The target is a Replication factor C C-terminal domain-containing protein from Platyhelminthes.

Target sequence: MVTSENVFKVCDEPHPMLVKQLLDECVKGQLSAAHKILRHLWTLGYSAEDILSILFRVLKNHPMEEYIKLEFLREVGLVHLRVAEGLGTHLQLAGLVARLCKVVLPGSAV

Starting nanobody binder, numbered sequentially along the chain: QVQLVESGGGLVQPGRSLRLSCAASGYTISDYPIAWYRQAPGKQRELVASILGNGRIYYADSVKGRFTISRDNGKNTVYLQMNSLKPEDTAVYYCNVYYRDYWGQGTQVTVSS

This is the structural model for those sequences.
């Protein structure tokens, strides 16, 4: 019998719902709420690469304005490159979340 | 109440230029992400150009090099300068401001000889 716990263990991926929630807060420009979710993913032990991989997959199919999605995909790709080059730190993901929020906020607000 | 009003459309010959305007009232649109879309009869609406909160500008491949998006914060207005117009640019053009789901009624652009 396959349980939800067994599926997560086999896949070794962040729970998609948490990553969808993170993206939802970024789309709303809610920096503080997005950071809280990111920290939660860190306490669960997920690597920066794991989080970015799922974020990219969720983002491609997320219902959002195309012109915002295009820029989000660009930002995620740039951070993914930096992480692949060995710069995979918590700071990189925190910076990503801030930059995603900045895409949708008025420039004067950030 | 917030309103977006597009203007500047018309009937023009191929190779000519038009400048579309999107004027807002009821709130300040400067610094918010703004986009121009177009929809030809029987086709899906497509993104033409955008300016994001971080200042980045996007153009669809079909208009890159011919169209220029800009904004004038002093006039609370966004522009789309359309040069070297082609018949395939014929459509109703709409502007959109992020977060508000604000759309104008559109302005018709018709390019034909």
């Amino acid at each position: 019998m396959v349980t939800s716990e067994n599926v997560f263990k086999v896949c070794d991926e962040p729970h998609p719902m948490l990553v969808k929630q993170l993206l939802d807060e970024c789309v709303k420009g809610q920096l503080s709420a997005a950071h809280k979710i990111l920290r939660h993913l860190w306490t669960l032990g997920y690597s920066a690469e794991d989080i970015l991989s799922i974020l990219f997959r969720v983002l491609k199919n997320h219902p959002m304005e195309e012109y915002i999605k295009l820029e989000f995909l660009r930002e995620v790709g740039l951070v993914h490159l930096r992480v692949a080059e060995g710069l995979g730190t918590h700071l990189q993901l925190a910076g990503l979340v801030a930059r995603l929020c900045k895409v949708v906020l008025p420039g004067s607000a950030v | 109440q917030v309103q977006l009003v597009e203007s500047g459309g018309g009937l023009v010959q191929p190779g000519r230029s038009l400048r579309l305007s999107c004027a807002a009232s009821g709130y300040t649109i400067s610094d918010y992400p703004i986009a121009w879309y177009r929809q030809a009869p029987g086709k899906q609406r497509e993104l033409v150009a955008s300016i994001l909160g971080n200042g980045r500008i996007y153009y669809a491949d079909s208009v890159k090099g011919r169209f220029t998006i800009s904004r004038d914060n002093g006039k609370n207005t966004v522009y789309l300068q359309m040069n070297s117009l082609k018949p395939e640019d014929t459509a109703v053009y709409y502007c959109n401001v992020y977060y508000r789901d604000y759309w104008g009624q559109g302005t018709q652009v018709t390019v034909s000889s």

All structures and binding outcomes here come from computation, not from experiment.

## Variant 1: Ser50Lys

What does Ser50Lys do in the binder's CDR2?

Result: The variant comes out far behind the starting design in the prediction. Ser50 rests against target Tyr67, whereas the lysine version has no reliable binding pose. A long, charged side chain probably fits poorly beside that ring.

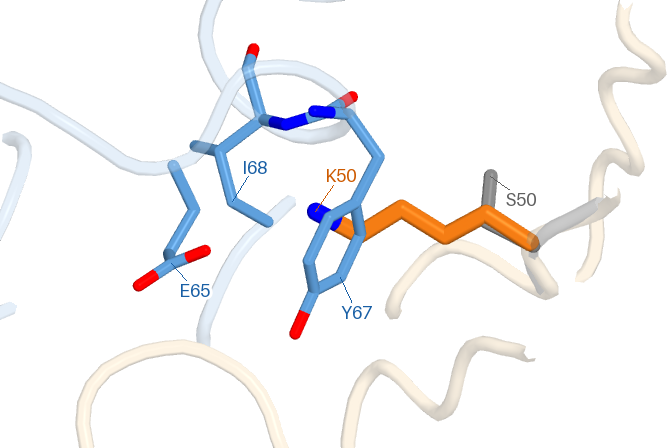
Ser50Lys overlaid on the earlier pose near target Glu65, Tyr67 and Ile68, with the old side chain gray, the new one orange and target residues blue. Dashes in these pictures mark polar contacts in a single prediction; the discussion ignores those that don't recur across predictions.

## Variant 2: Pro33Trp

How does Pro33Trp fare in CDR1?

Result: Predicted affinity is much lower. Pro33 nestles against target Tyr67, Ile68 and Val104, but with tryptophan the model cannot place the binder confidently. The rigid double ring may be too bulky for this hydrophobic patch.

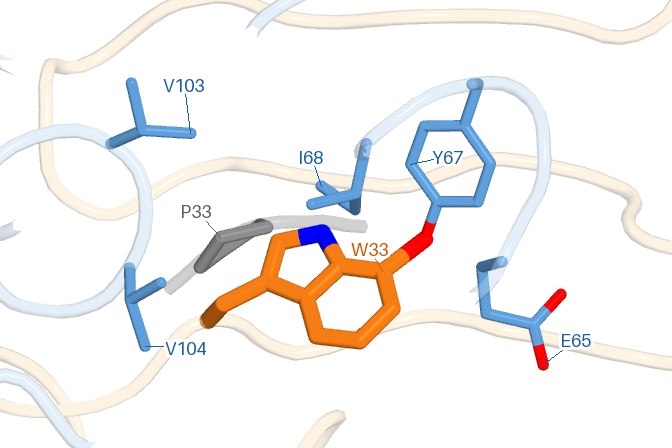
Pro33Trp near target Tyr67, Ile68 and Val104.

## Variant 3: Ile57Thr + Tyr98Gly

What follows from Ile57Thr + Tyr98Gly, in CDR2 and CDR3?

Result: The pair falls far behind in the prediction, with no dependable pose. Ile57 has no lasting target contact, while Tyr98 hydrogen-bonds to the backbone of target Val27 and touches Glu65, Ile68 and Val104. Losing that ring is the likelier cause, though neither substitution is tested alone.

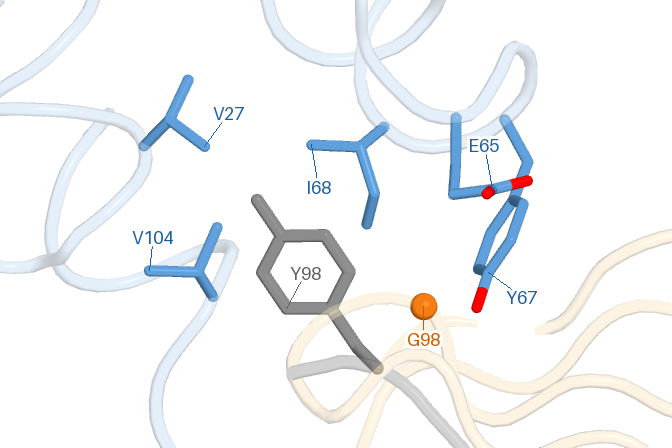
Tyr98Gly near target Val27, Glu65, Ile68 and Val104.

## Variant 4: Gly53Tyr

What is the effect of Gly53Tyr in CDR2?

Result: Predicted affinity is lower. Gly53 forms a backbone-to-backbone hydrogen bond with target Val103, and the tyrosine version has no convincing pose. Lacking a side chain may be what lets glycine approach so closely.

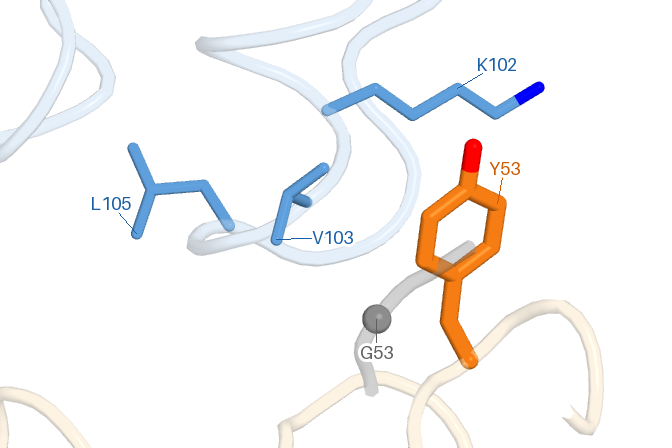
Gly53Tyr near target Lys102, Val103 and Leu105.

## Variant 5: Pro33Met

What happens with Pro33Met?

Result: This variant comes out ahead in the prediction and becomes the current lead. Like proline, Met33 contacts target Tyr67, Ile68 and Val104, and its flexible, nonpolar chain may mold to them better. Binder Tyr32 and Tyr99 gain contact with target Leu105, and binder Tyr58 with target Tyr67. Meanwhile, binder Asp31 and Tyr32 leave target Pro106, and binder Ala35 leaves target Tyr67.

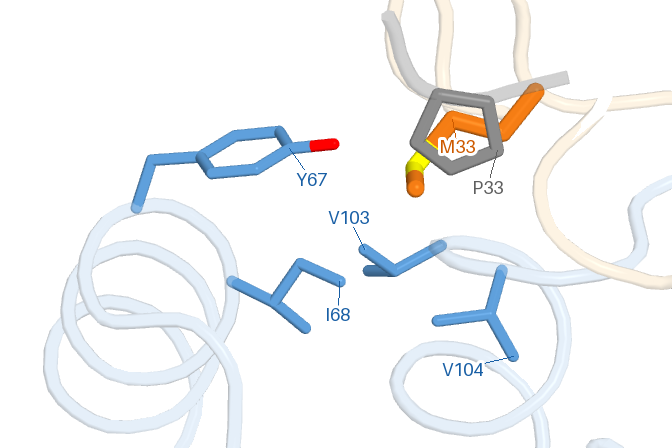
Pro33Met near target Tyr67, Ile68 and Val104.

## Variant 6: Gly53Phe

How does Gly53Phe compare with the current lead?

Result: It comes out far behind in the prediction. The close backbone pairing of Gly53 with target Val103 gives way to an uncertain pose. Phenylalanine lacks tyrosine's hydroxyl, so bulk is the likelier shared problem.

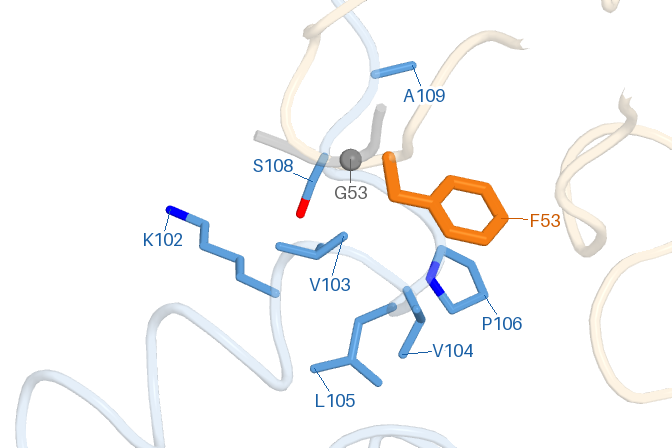
Gly53Phe near target Lys102, Val103, Leu105 and Pro106.

## Variant 7: Met33Val + Tyr98His

What does Met33Val + Tyr98His do?

Result: Predicted affinity is far lower, and no reliable pose emerges. In the current lead, Met33 and Tyr98 both lie against target Ile68 and Val104. Shorter valine and more polar histidine may cover that surface poorly, but their effects cannot be separated.

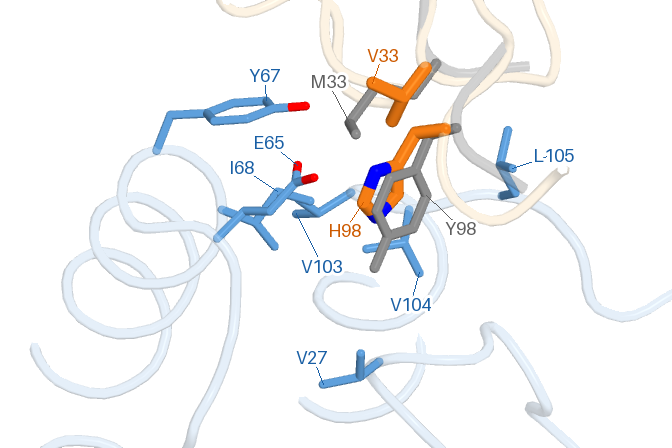
Met33Val + Tyr98His near target Tyr67, Ile68 and Val104.

## Variant 8: Tyr27Arg + Tyr99Asn

How does Tyr27Arg + Tyr99Asn, in CDR1 and CDR3, perform?

Result: Predicted affinity is higher, and both substitutions enter the current lead. Binder position 27 makes no persistent target contact before or after. Tyr99 lies against target Leu105, whereas Asn99 only grazes target Val27 and Ser108.

Binder Asp31 trades a backbone hydrogen bond with target Gly107 for a salt bridge with Lys102. Binder Met33 gains a backbone hydrogen bond with target Leu105, and binder Tyr32 moves from Leu105 to Pro106. This resettling of CDR1 may explain the gain, which cannot be credited to either substitution alone.

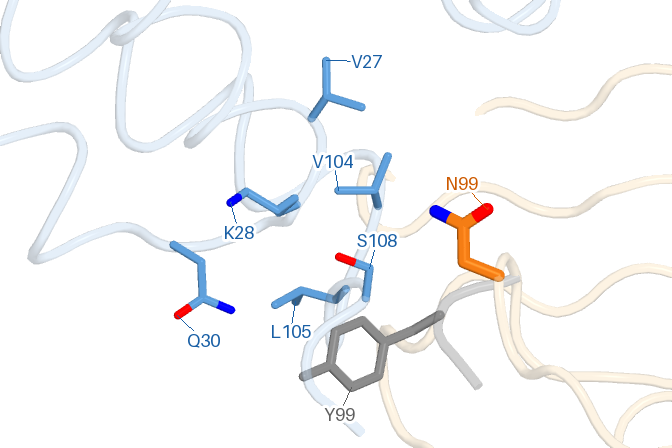
Tyr99Asn near target Val27, Leu105 and Ser108.

## Variant 9: Asn99His

What comes of Asn99His?

Result: The prediction puts it far behind. Histidine loses asparagine's faint contacts and makes no stable ones. Binder Met33 and Ser50 lose hydrogen bonds to target Leu105 and Tyr67, respectively, and binder Val97 leaves target Pro106. Position 99 seems to act indirectly, since its own contacts do not explain so large a drop.

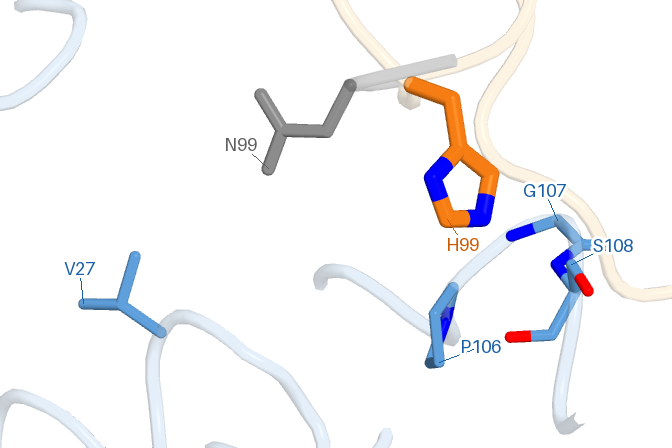
Asn99His near target Val27, Pro106 and Ser108.

## Variant 10: Met33Pro

What happens when Met33Pro restores the starting residue?

Result: Predicted affinity is much lower. Proline still touches target Ile68 and Val104 but loses Tyr67 and the backbone bond to Leu105, possibly because it has no backbone NH to donate. Despite new packing elsewhere, the salt bridge from binder Asp31 and the hydrogen bond from binder Ser50 also disappear.

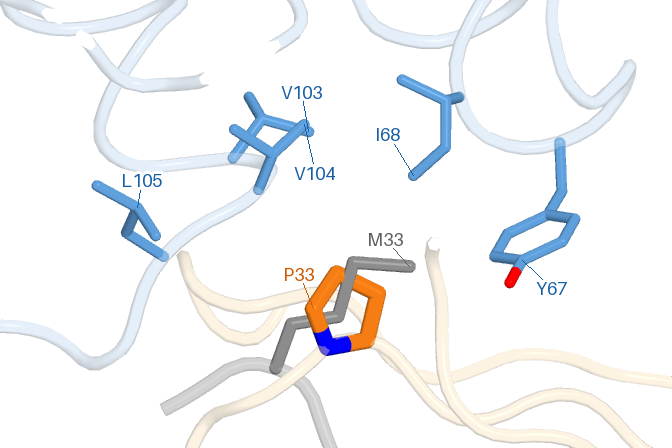
Met33Pro near target Tyr67, Ile68, Val104 and Leu105.

## Variant 11: Tyr98Arg

What does Tyr98Arg change?

Result: It comes out behind in the prediction. Tyr98 covers target Ile68 and Val104, while arginine touches Leu105 instead and the binder shifts. New interactions include a salt bridge from binder Arg100 to target Glu65, but binder Asp31, Met33 and Ser50 lose their polar links. The hydrophobic patch appears to suit tyrosine's ring better than a charged chain.

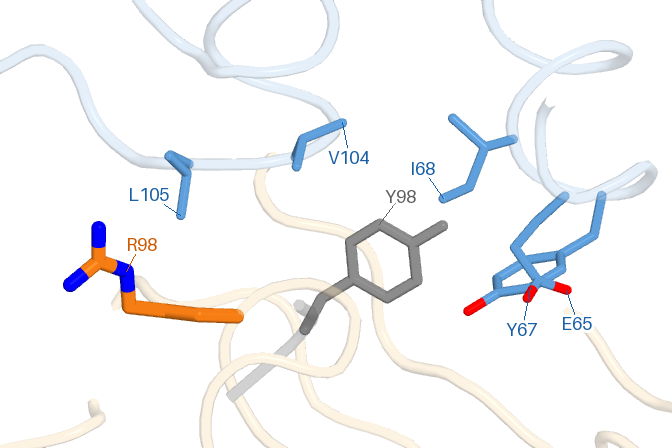
Tyr98Arg near target Ile68, Val104 and Leu105.

## Variant 12: Met33Thr + Asn99Pro

Where does Met33Thr + Asn99Pro stand?

Result: It stands far behind in the prediction. Thr33 keeps target Tyr67 and hydrogen-bonds to the Val103 backbone, but gives up Ile68, Val104 and Leu105. Pro99 now touches target Val104, while binder Asp31, Ser50 and Gly53 lose their polar links. Poorer hydrophobic coverage or a stiffer CDR3 could be responsible.

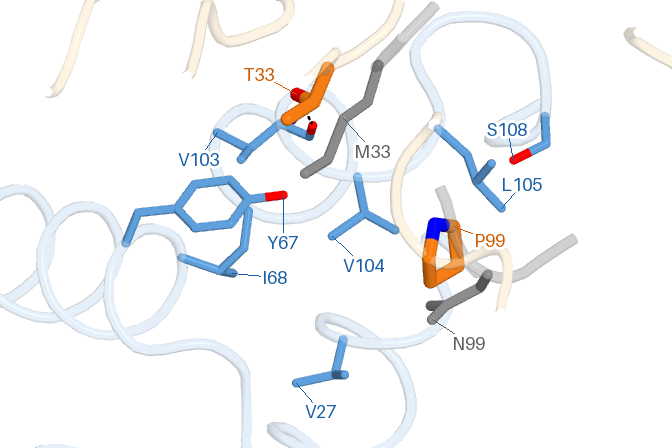
Met33Thr + Asn99Pro near target Tyr67, Val103 and Val104.

## Variant 13: Gly53Arg

How does the binder respond to Gly53Arg?

Result: Predicted affinity is far lower. Arginine hydrogen-bonds to the backbone of target Lys102 and Leu105 and lies against Pro106 and Gly107. However, the pairing with target Val103 is gone, along with the current lead's polar links from Asp31, Met33 and Ser50. Making room for the side chain apparently costs more than its contacts return.

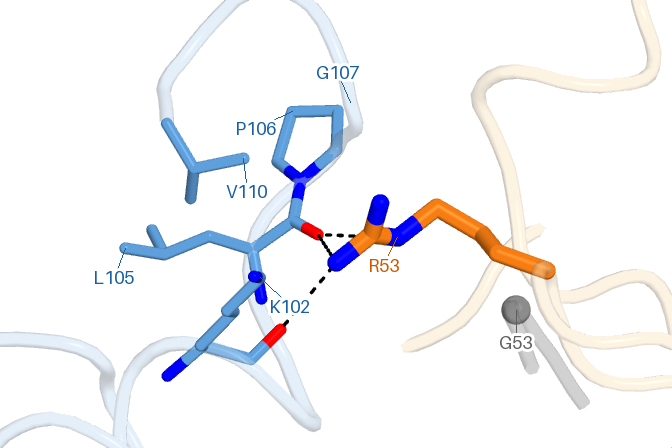
Gly53Arg near target Lys102, Leu105, Pro106 and Gly107, with the old binder overlaid on the new pose.

## Variant 14: Gly53Ile

What about Gly53Ile?

Result: This variant comes out far behind in the prediction, with no trustworthy pose. Branched isoleucine probably obstructs the approach to the backbone of target Val103 that glycine allows.

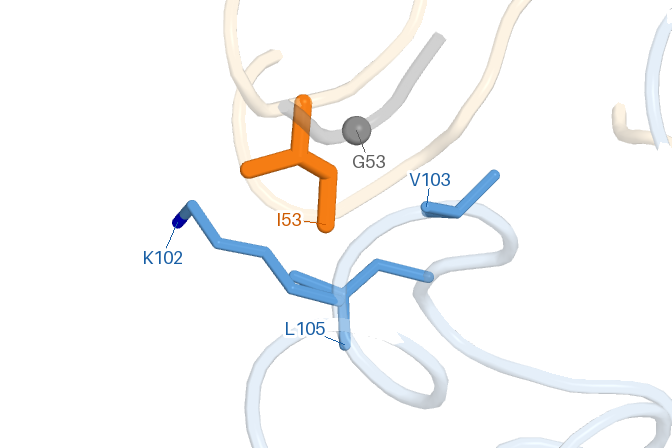
Gly53Ile overlaid on the earlier pose near target Lys102, Val103 and Leu105.

## Variant 15: Ser50Thr

What difference does Ser50Thr make?

Result: Predicted affinity is essentially unchanged, and the current lead keeps serine. Threonine stays against target Tyr67 but loses serine's hydrogen bond to it, suggesting that small size matters more here than that bond.

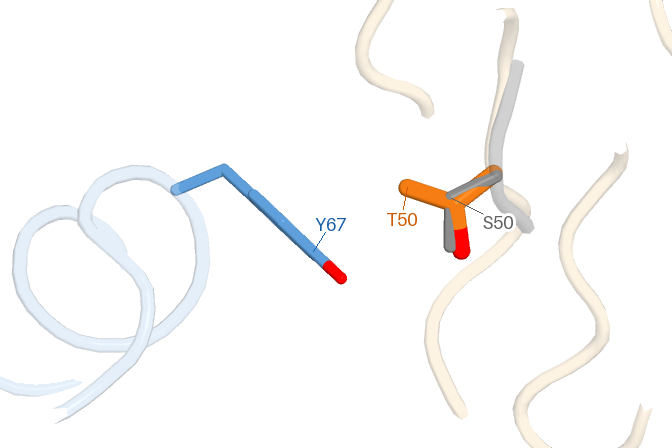
Ser50Thr beside target Tyr67.

## Variant 16: Tyr32Trp

What does Tyr32Trp do in CDR1?

Result: It comes out ahead in the prediction and becomes the current lead. Tryptophan keeps tyrosine's contact with target Pro106 and also reaches Val110. Its broader ring probably buries more of this loop's nonpolar surface.

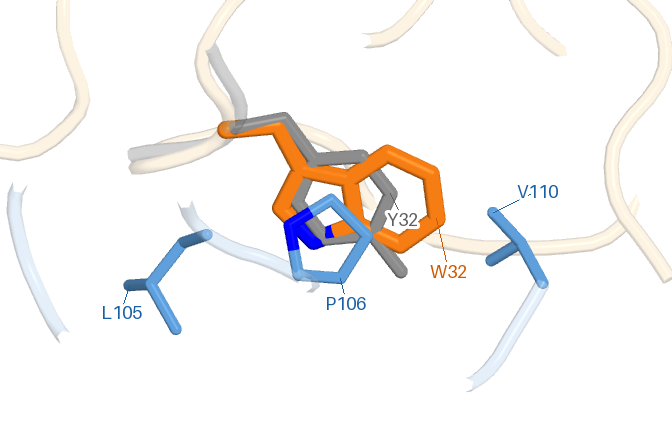
Tyr32Trp near target Leu105, Pro106 and Val110.

## Variant 17: Ser50Tyr

How does Ser50Tyr fare?

Result: Predicted affinity is much lower, so Ser50 stays. Serine touches and hydrogen-bonds to target Tyr67, whereas the tyrosine version cannot be placed with confidence. As with lysine, the side chain seems too large.

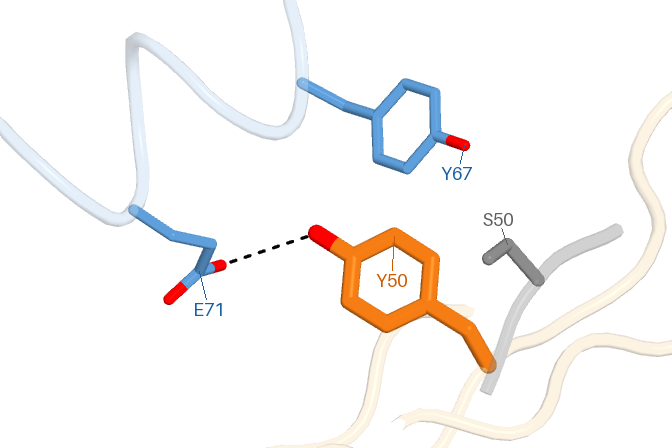
Ser50Tyr near target Tyr67 and Glu71.

## The overall best design

The best design is variant 16, carrying Tyr27Arg + Tyr32Trp + Pro33Met + Tyr99Asn. Its predicted affinity is far higher than the starting design's, and its interface is modelled with confidence.

Final sequence: QVQLVESGGGLVQPGRSLRLSCAASGRTISDWMIAWYRQAPGKQRELVASILGNGRIYYADSVKGRFTISRDNGKNTVYLQMNSLKPEDTAVYYCNVYNRDYWGQGTQVTVSS

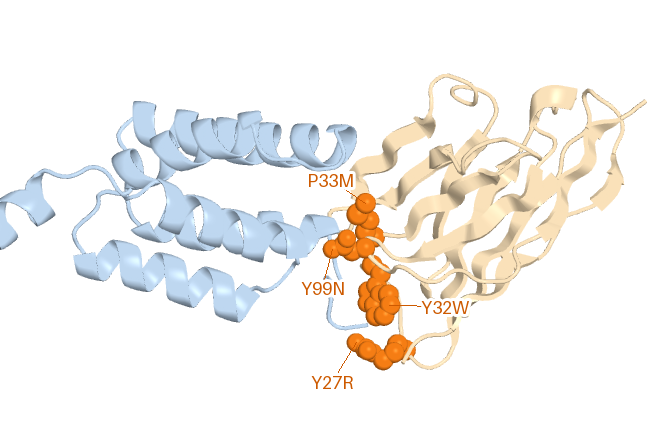
The final complex, with the target pale blue, the binder pale orange and side chains that differ from the start as orange spheres.

## What this target wants from a binder

The predictions favor covering target Tyr67, Ile68 and Val104 with a flexible methionine at binder position 33, supported by tyrosine at 98. Binder Leu47, Leu52 and Tyr58 also surround target Tyr67, and a broad tryptophan at binder position 32 suits target Pro106 and Val110.

Close approaches favor small residues: serine or threonine at binder position 50, and glycine at 53, paired with the backbone of target Val103. Asparagine is favored over histidine at binder position 99, although it hardly meets the target. Binder Asp31 forms a salt bridge with target Lys102, and binder Asn54 and Arg56 engage target Glu71, with Arg56 also near the like-charged target Arg74. None of these three binder residues is varied, so their value is untested.

The predictions disfavor large side chains at binder positions 50 and 53, tryptophan or proline at 33, and arginine at 98. They also warn against new contacts that come at the expense of the backbone bonds to target Val103 and Leu105 or the salt bridge to Lys102.